Fitting a minibinder to dihydrofolate reductase

A phenylalanine on one of the target's helices gives this site its character. Together with a second phenylalanine and a pair of leucines, it forms an oily patch among positively charged arginines and lysines. The target is dihydrofolate reductase from Eubacteriales, and the binder is a three-helix miniprotein of 69 residues. Every structure and every change in affinity here is a model's prediction, with nothing measured.

Target sequence: MRSDLILIASADKNWAIGNENKLLKRIPEDLKRFSGFTRGNIIVVGRKTLESFKDKKPLPKRINVVMTRNDNYTCDETVIAHDIDELARVLDKYEQEIYVCGGEQIYRQLLPYCNRALITQIDEVFQADAYLPNFDNAPGWSKTYVGEWQESTSGVRFRYVDYSKTGDSSVS

Starting binder: YLSPAEELRRRIRRAERFMEAYFKNPSEENKRRVERQVKRVEKALEKSRDPEVNRKADEIIDVYELMFP

Predicted structure:
Amino acid sequence: MRSDLILIASADKNWAIGNENKLLKRIPEDLKRFSGFTRGNIIVVGRKTLESFKDKKPLPKRINVVMTRNDNYTCDETVIAHDIDELARVLDKYEQEIYVCGGEQIYRQLLPYCNRALITQIDEVFQADAYLPNFDNAPGWSKTYVGEWQESTSGVRFRYVDYSKTGDSSVS
Amino acid sequence: YLSPAEELRRRIRRAERFMEAYFKNPSEENKRRVERQVKRVEKALEKSRDPEVNRKADEIIDVYELMFP
């Protein structure tokens, strides 16, 4: 498995990322940022996250890798991986950056292989049923960038916060 | 007279204004307005050869793909 996966997510003050398979808040500035990072690269998503995209179709102009246990699942213009070993073989074919885009179970499974987390922090608390770990308290992770608070067109404050896995892992 | 790239840039700016209006006031009418403008961006993108303007158009199309579940 590549060890340079990049987690990208928006999260509220409680590290919530979703409710009923939907984003908590669509922030136009964040959608634009997501596009900028992922276009021309690889995204790794769970089936439910892909099905939340417009018309349940992959996002254009990037490689969409879908993780699902369902051996019968198909989706045109995607690459399907059914487990971590298959995903590792798929990703090993590429040189591009790899963005882990959720949902919660995919973040949980792939976090051990991420070395960066690009978080859009939303200055609100929403009703939610899906969460990330708190990277401020996560062993082996450190904050490497904190952007200024911004007002979104959609009416919430947000900022960008980057985390990196510490370069000197305490596990030898 | 506008070059293909200048026409695309004009369409991008218009689509951005309609997207902003939708985020401030989500409605079916504003959604349809966004959809129509993005279609115009896609059409203008076919004719433009300017990599920078084309990248901005692609970004707008991506945002559109993510705006509506």

At the start, the binder's third helix makes most of the contact. Its Leu66 rests on the target's Leu31, Phe34, Phe53 and Leu59, and its Asp62 forms salt bridges with the target's Arg39 and Arg62. From the first helix, Phe23 reaches target Arg26 and Pro28, while Glu20 and Lys24 meet target Thr153. Each mutant is made from, and compared with, the best design so far, called the baseline.

The first mutant, E59D/L66F, decreases predicted affinity. In the baseline, binder Glu59 lies against target Lys32 and binder Leu66 occupies the oily patch. Aspartate has less reach than glutamate, and a rigid ring may fit poorly where leucine sits. The mutant cannot be placed reliably on the target, however, so either mutation could be responsible.

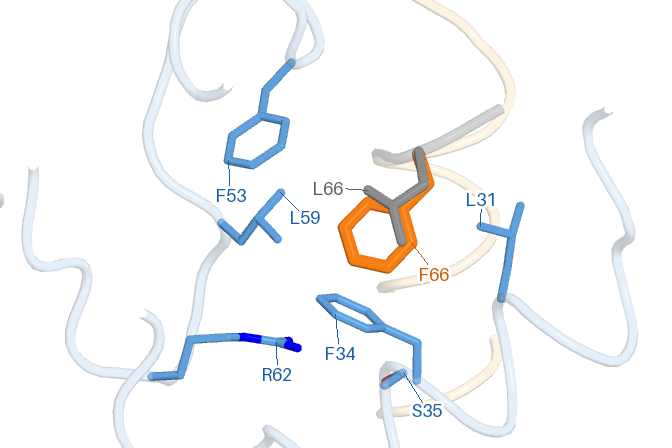
L66F beside target Leu31, Phe34, Phe53 and Leu59, with the old side chain gray, the new one orange and target residues blue. The close-ups each come from a single predicted structure, whose polar contacts are dashed; a bond that most other predictions lack is treated as absent in the text.

With F23V/E59W/V63Y, predicted affinity decreases sharply. The binder loses the ring that touches target Arg26 and Pro28, and gains large aromatics where its third helix meets target Leu31 and Lys32. Crowding along that helix is plausible, but there is no trustworthy model of this complex to confirm it. The starting design remains the baseline.

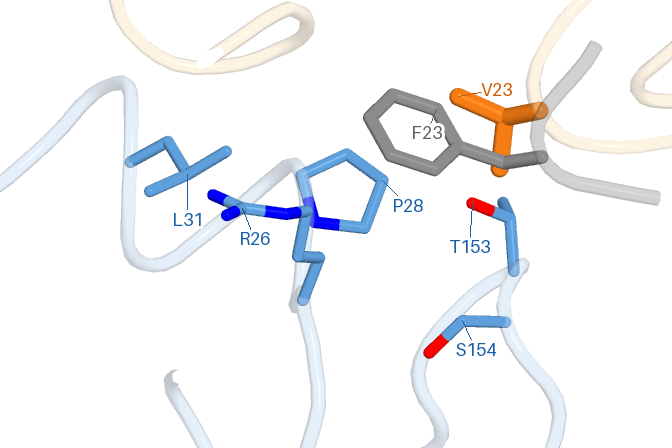
F23V with target Arg26, Pro28, Leu31, Thr153 and Ser154.

F23S on its own increases predicted affinity. The binder's new serine sits against target Thr153 and Ser154, and the phenylalanine's former partners, Arg26 and Pro28, now meet Met67 of the binder's third helix. Removing the ring may let that helix settle in. The gain comes even though binder Arg55 ends up near the like charge of target Arg39. F23S joins the baseline.

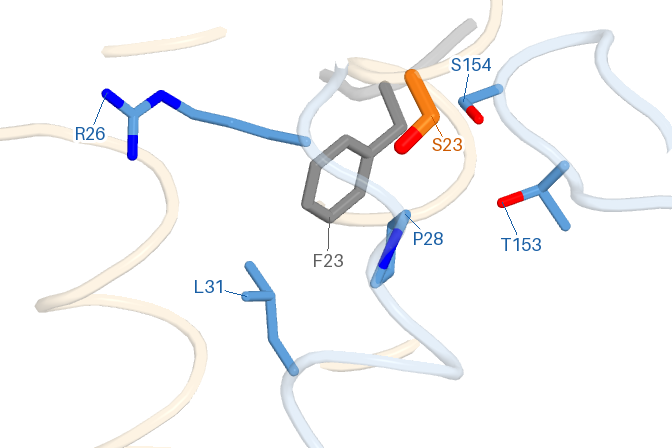
F23S with target Arg26, Pro28, Leu31, Thr153 and Ser154.

Next comes K24I/E35I/Y64F, and predicted affinity decreases. Beforehand, binder Lys24 only grazes target Thr153, binder Glu35 has no stable partner across the interface, and binder Tyr64 leans on target Lys54. All three mutations remove polar groups, but the mutant's placement is too uncertain to show which loss matters.

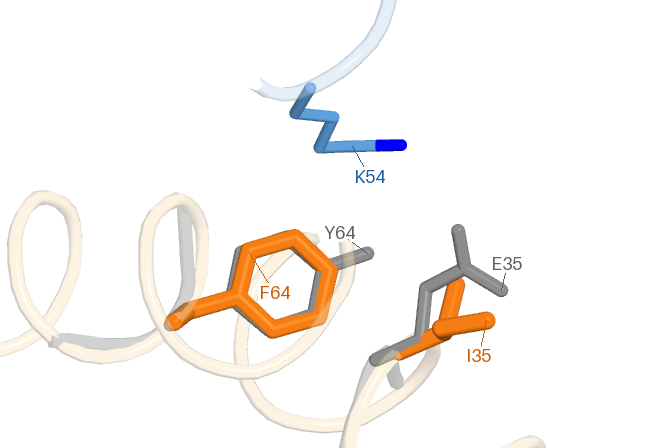
Y64F and E35I, shown with target Lys54.

For D58E/E65D/P69Q, the result is a decrease in predicted affinity. Binder residue 58 trades a salt bridge with target Lys61 for one with Arg39, and residue 65 stays against target Lys54. At the binder's tip, Gln69 adds a hydrogen bond to target Arg26 and a contact with Ser52, while binder Met67 loses Arg26. The new interactions may not repay the displaced ones, and the mutant is set aside.

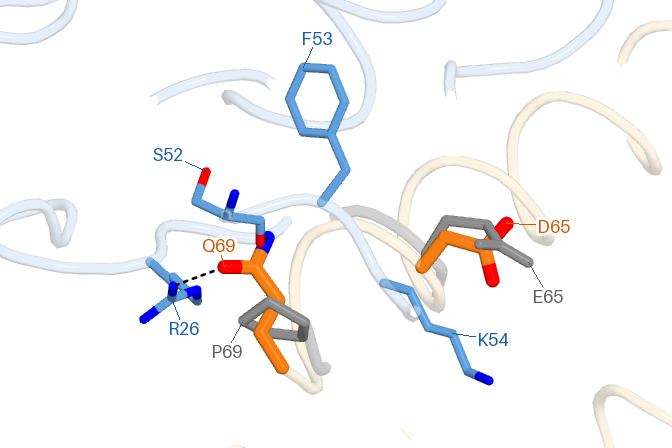
P69Q and E65D near target Arg26, Ser52, Phe53 and Lys54.

E65S increases predicted affinity and is carried forward. Near the end of the third helix, the glutamate simply rests against target Lys54, whereas the serine makes a backbone-to-backbone hydrogen bond with it. A small side chain probably lets the two main chains approach. Binder Pro69 also picks up target Ser52, although the binder's Ser23 and Met67 let go of target Ser154 and Arg26, respectively.

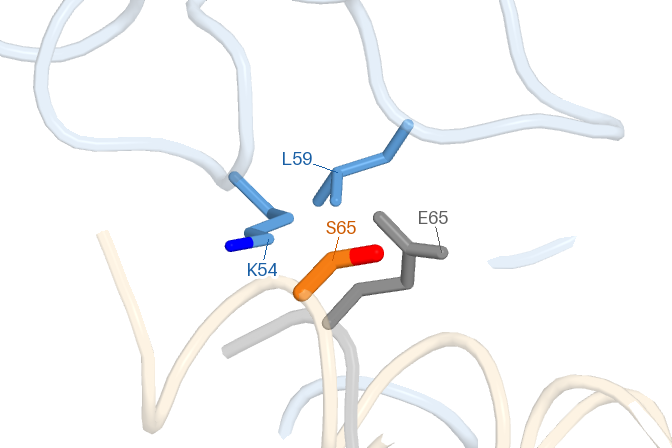
E65S beside target Lys54 and Leu59.

S65Y/F68D brings a large decrease in predicted affinity. Binder Tyr65 keeps the backbone bond and spreads over target Lys54, Leu59 and Pro60, while Asp68, in the binder's tail, only skims the surface. Elsewhere, binder Met67 comes off target Pro28 and Leu31, and binder Ser23 leaves target Thr153. The bulky ring may gain its local contacts by unseating other parts of the binder.

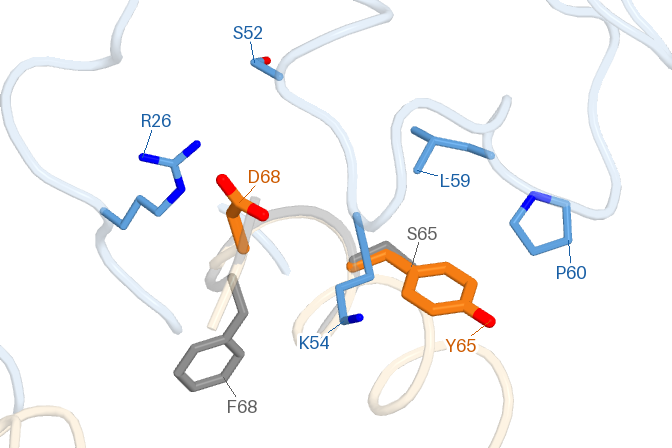
S65Y and F68D among target Arg26, Ser52, Lys54, Leu59 and Pro60.

Taken alone, F68D decreases predicted affinity, though less severely. Neither the old nor the new side chain makes more than glancing contact with target Lys54, so the added charge earns no salt bridge, and binder Met67 again loses target Pro28. The comparison suggests that Tyr65 adds a penalty of its own in the double mutant. Neither design is kept.

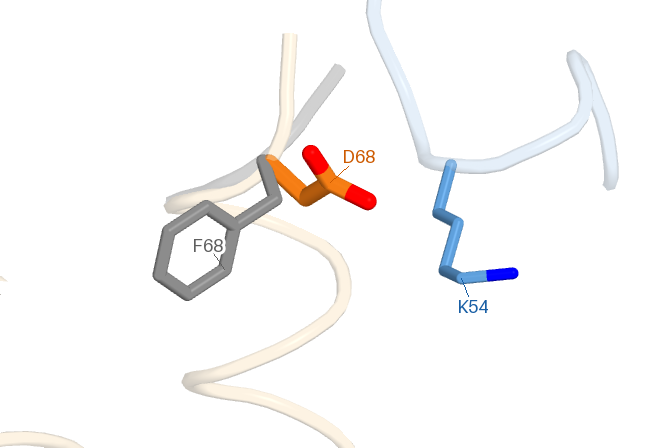
F68D next to target Lys54.

With R55D/S65T, predicted affinity increases. Binder residue 55 goes from a positive charge near target Arg39 to a negative one that forms a salt bridge with it. Binder Thr65 rests on target Lys54 without serine's backbone bond, but binder Phe68 gains a backbone hydrogen bond to that lysine. The binder's Asp62 and Met67 settle against target Arg39 and Arg26, respectively, while its Pro69 leaves target Ser52. The charge reversal is an appealing explanation, but it is not tested alone. Both mutations enter the baseline.

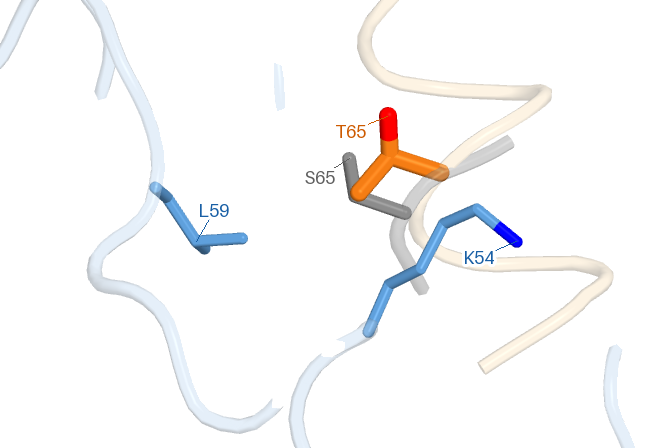
S65T beside target Lys54 and Leu59.

N30R/D58Y/T65S leaves predicted affinity about the same. Residue 30, on the binder's second helix, has no steady target contact in either form. Binder Tyr58 adds target Pro60 to that position's contacts with Arg39 and Lys61, and binder Ser65 restores its backbone bond to target Lys54. These and other gains may be offset as the binder's Asp62, Met67 and Phe68 give up the contacts they have just acquired.

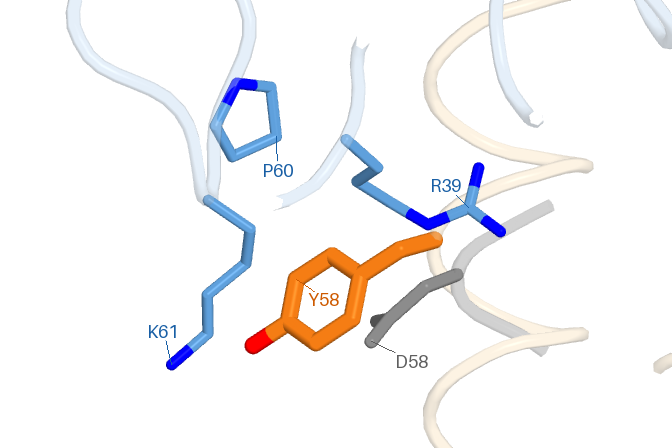
D58Y with target Arg39, Pro60 and Lys61.

D58Y/T65S, without the second-helix mutation, also makes no real difference to predicted affinity. Here binder Tyr58 touches target Arg39 and Lys61, as the aspartate does, and the same exchange of contacts occurs around the third helix and tail. N30R therefore seems to matter little. The baseline keeps Asp58 and Thr65.

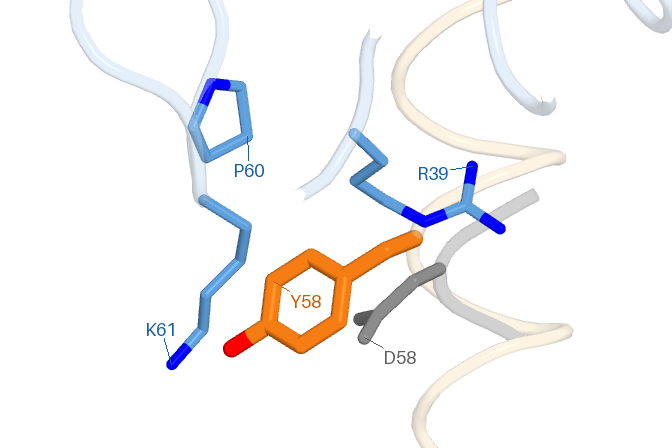
D58Y in the double mutant, with target Arg39, Pro60 and Lys61.

After K24R, predicted affinity is essentially unchanged. Lysine and arginine are both long and positive, and from this spot on the first helix each merely brushes target Thr153. The mutation is not adopted.

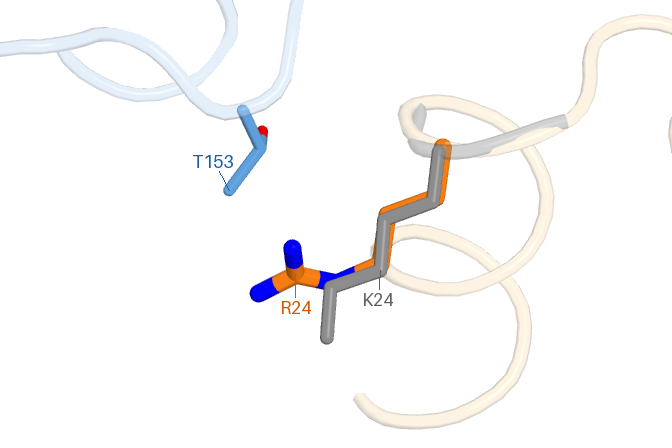
K24R near target Thr153.

V63L decreases predicted affinity steeply. In the baseline, binder Val63 sits against target Lys32, whereas leucine meets target Leu31. Its neighbours on the third helix suffer too: Glu59 loses target Lys32, Asp62 loses its salt bridge to target Arg39, and Met67 loses target Arg26. The swap adds just one carbon, but the space seems tight enough for that to disturb several turns of helix.

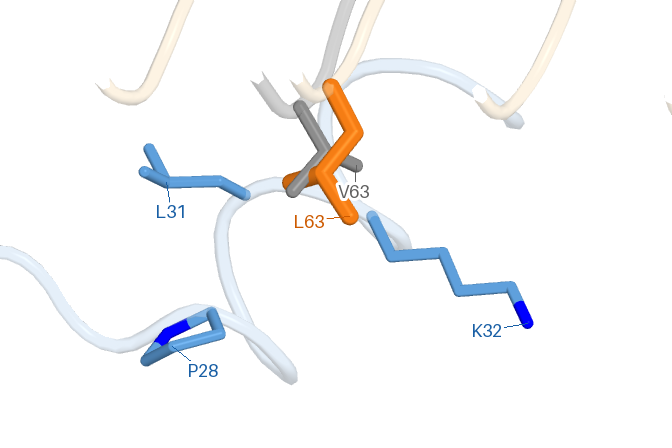
V63L among target Pro28, Leu31 and Lys32.

The pair S23A/D58L lowers predicted affinity. Both binder positions keep their partners, with Ala23 on target Thr153 and Leu58 on target Arg39 and Lys61, but binder Phe68 loses its backbone bond to target Lys54. Alanine lacks a hydroxyl to offer the threonine, and leucine has no charge to complement its basic neighbours. Either change could contribute.

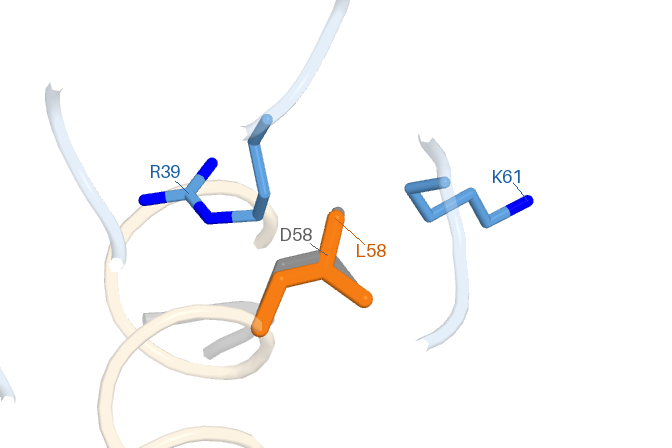
D58L with target Arg39 and Lys61.

With E28K, predicted affinity holds steady, and the baseline stands. This second-helix position makes no lasting contact with the target as glutamate or as lysine, which probably explains why even a charge reversal has so little effect.

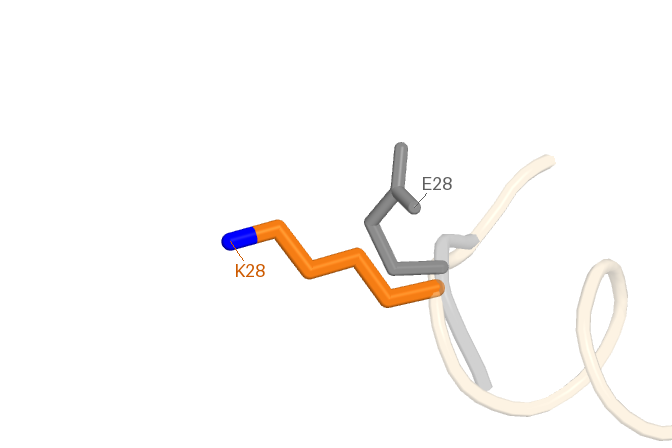
E28K, with no target residue close enough to be drawn.

M19L/K24R/E42K increases predicted affinity, and all three mutations are kept. Binder Arg24 now rests against target Thr153, which the lysine only brushes. Binder residues 19 and 42, on the first and second helices, have no steady target contact before or after. Since K24R alone is neutral, at least one of its companions appears necessary, perhaps by adjusting how the helices sit together. The contacts do not reveal how.

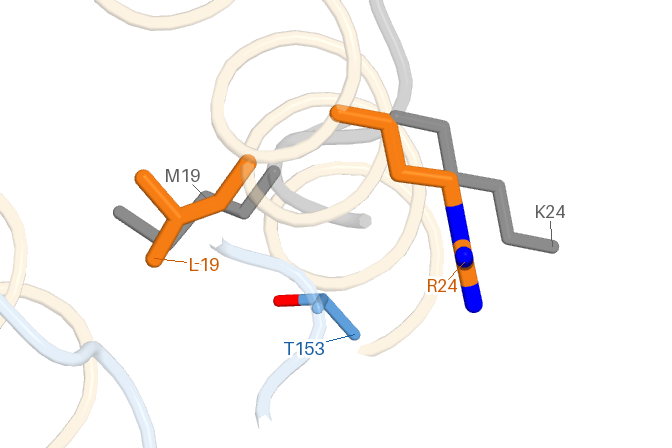
K24R and M19L, shown with target Thr153.

Under D58Y/F68D/P69E, predicted affinity decreases. Binder Asp68 does form a salt bridge with target Lys54 this time, in place of Phe68's backbone bond. But binder Glu69 hardly reaches target Arg26, where the proline rests, and the binder's residues 58 and 62 no longer lie snugly against target Arg39. New contacts with target Pro28 and a backbone bond from binder Thr65 apparently fail to compensate.

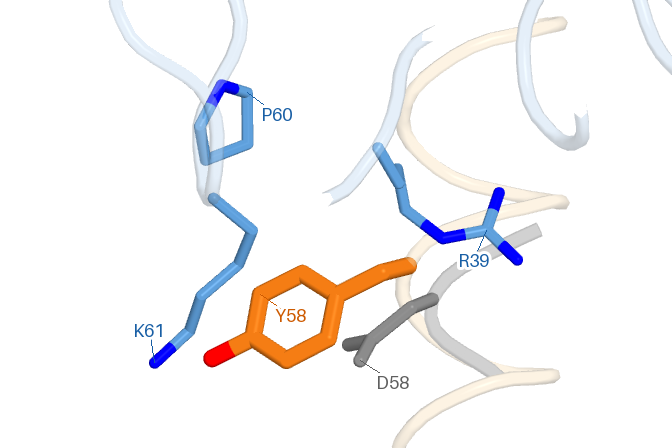
D58Y alongside target Arg39, Pro60 and Lys61.

The best design overall is thus M19L/F23S/K24R/E42K/R55D/E65T. Its predicted affinity is far higher than the starting binder's, and its interface is modelled with confidence.

Final binder: YLSPAEELRRRIRRAERFLEAYSRNPSEENKRRVERQVKRVKKALEKSRDPEVNDKADEIIDVYTLMFP

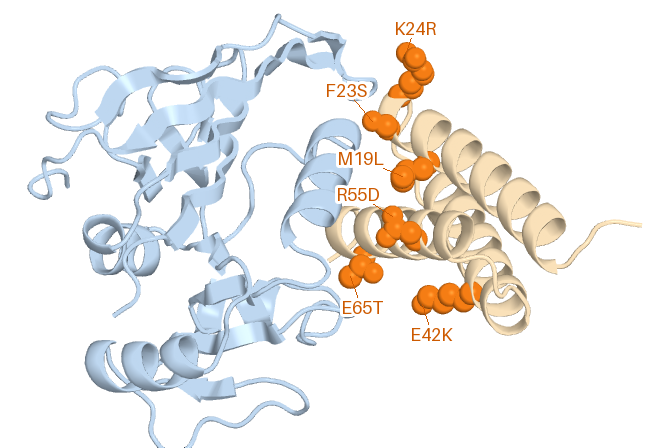
The whole final complex, with the target pale blue, the binder pale orange and side chains that differ from the start as orange spheres.

The predictions favor a binder that lays modestly sized hydrophobic side chains along the oily patch. Binder Leu66 covers target Leu31, Phe34, Phe53 and Leu59, binder Val63 fits against target Leu31 and Lys32, and binder Met67 spans target Arg26, Pro28 and Leu31. Beside these, the favored design has acids facing the basic rim: its Asp62 engages target Ser35, Arg39 and Arg62, its Asp55 pairs with target Arg39, and its Asp58 and Glu59 lie by target Lys61 and Lys32, respectively. Binder position 58 has some latitude, accepting tyrosine when paired with T65S.

At the edges, the predictions favor small polar residues on the binder: serine at 23, which hydrogen bonds to target Thr153, and serine or threonine at 65, beside target Lys54. Arginine at binder position 24 is part of a gain only together with M19L and E42K. The clearest things to avoid are extra bulk at binder position 63, aspartate in place of Phe68 and, on less direct evidence, aromatic rings at 65 or 66. Even on this positively charged site, an added acid or a larger side chain is no gain in the models if it costs the binder the fit of its third helix and tail.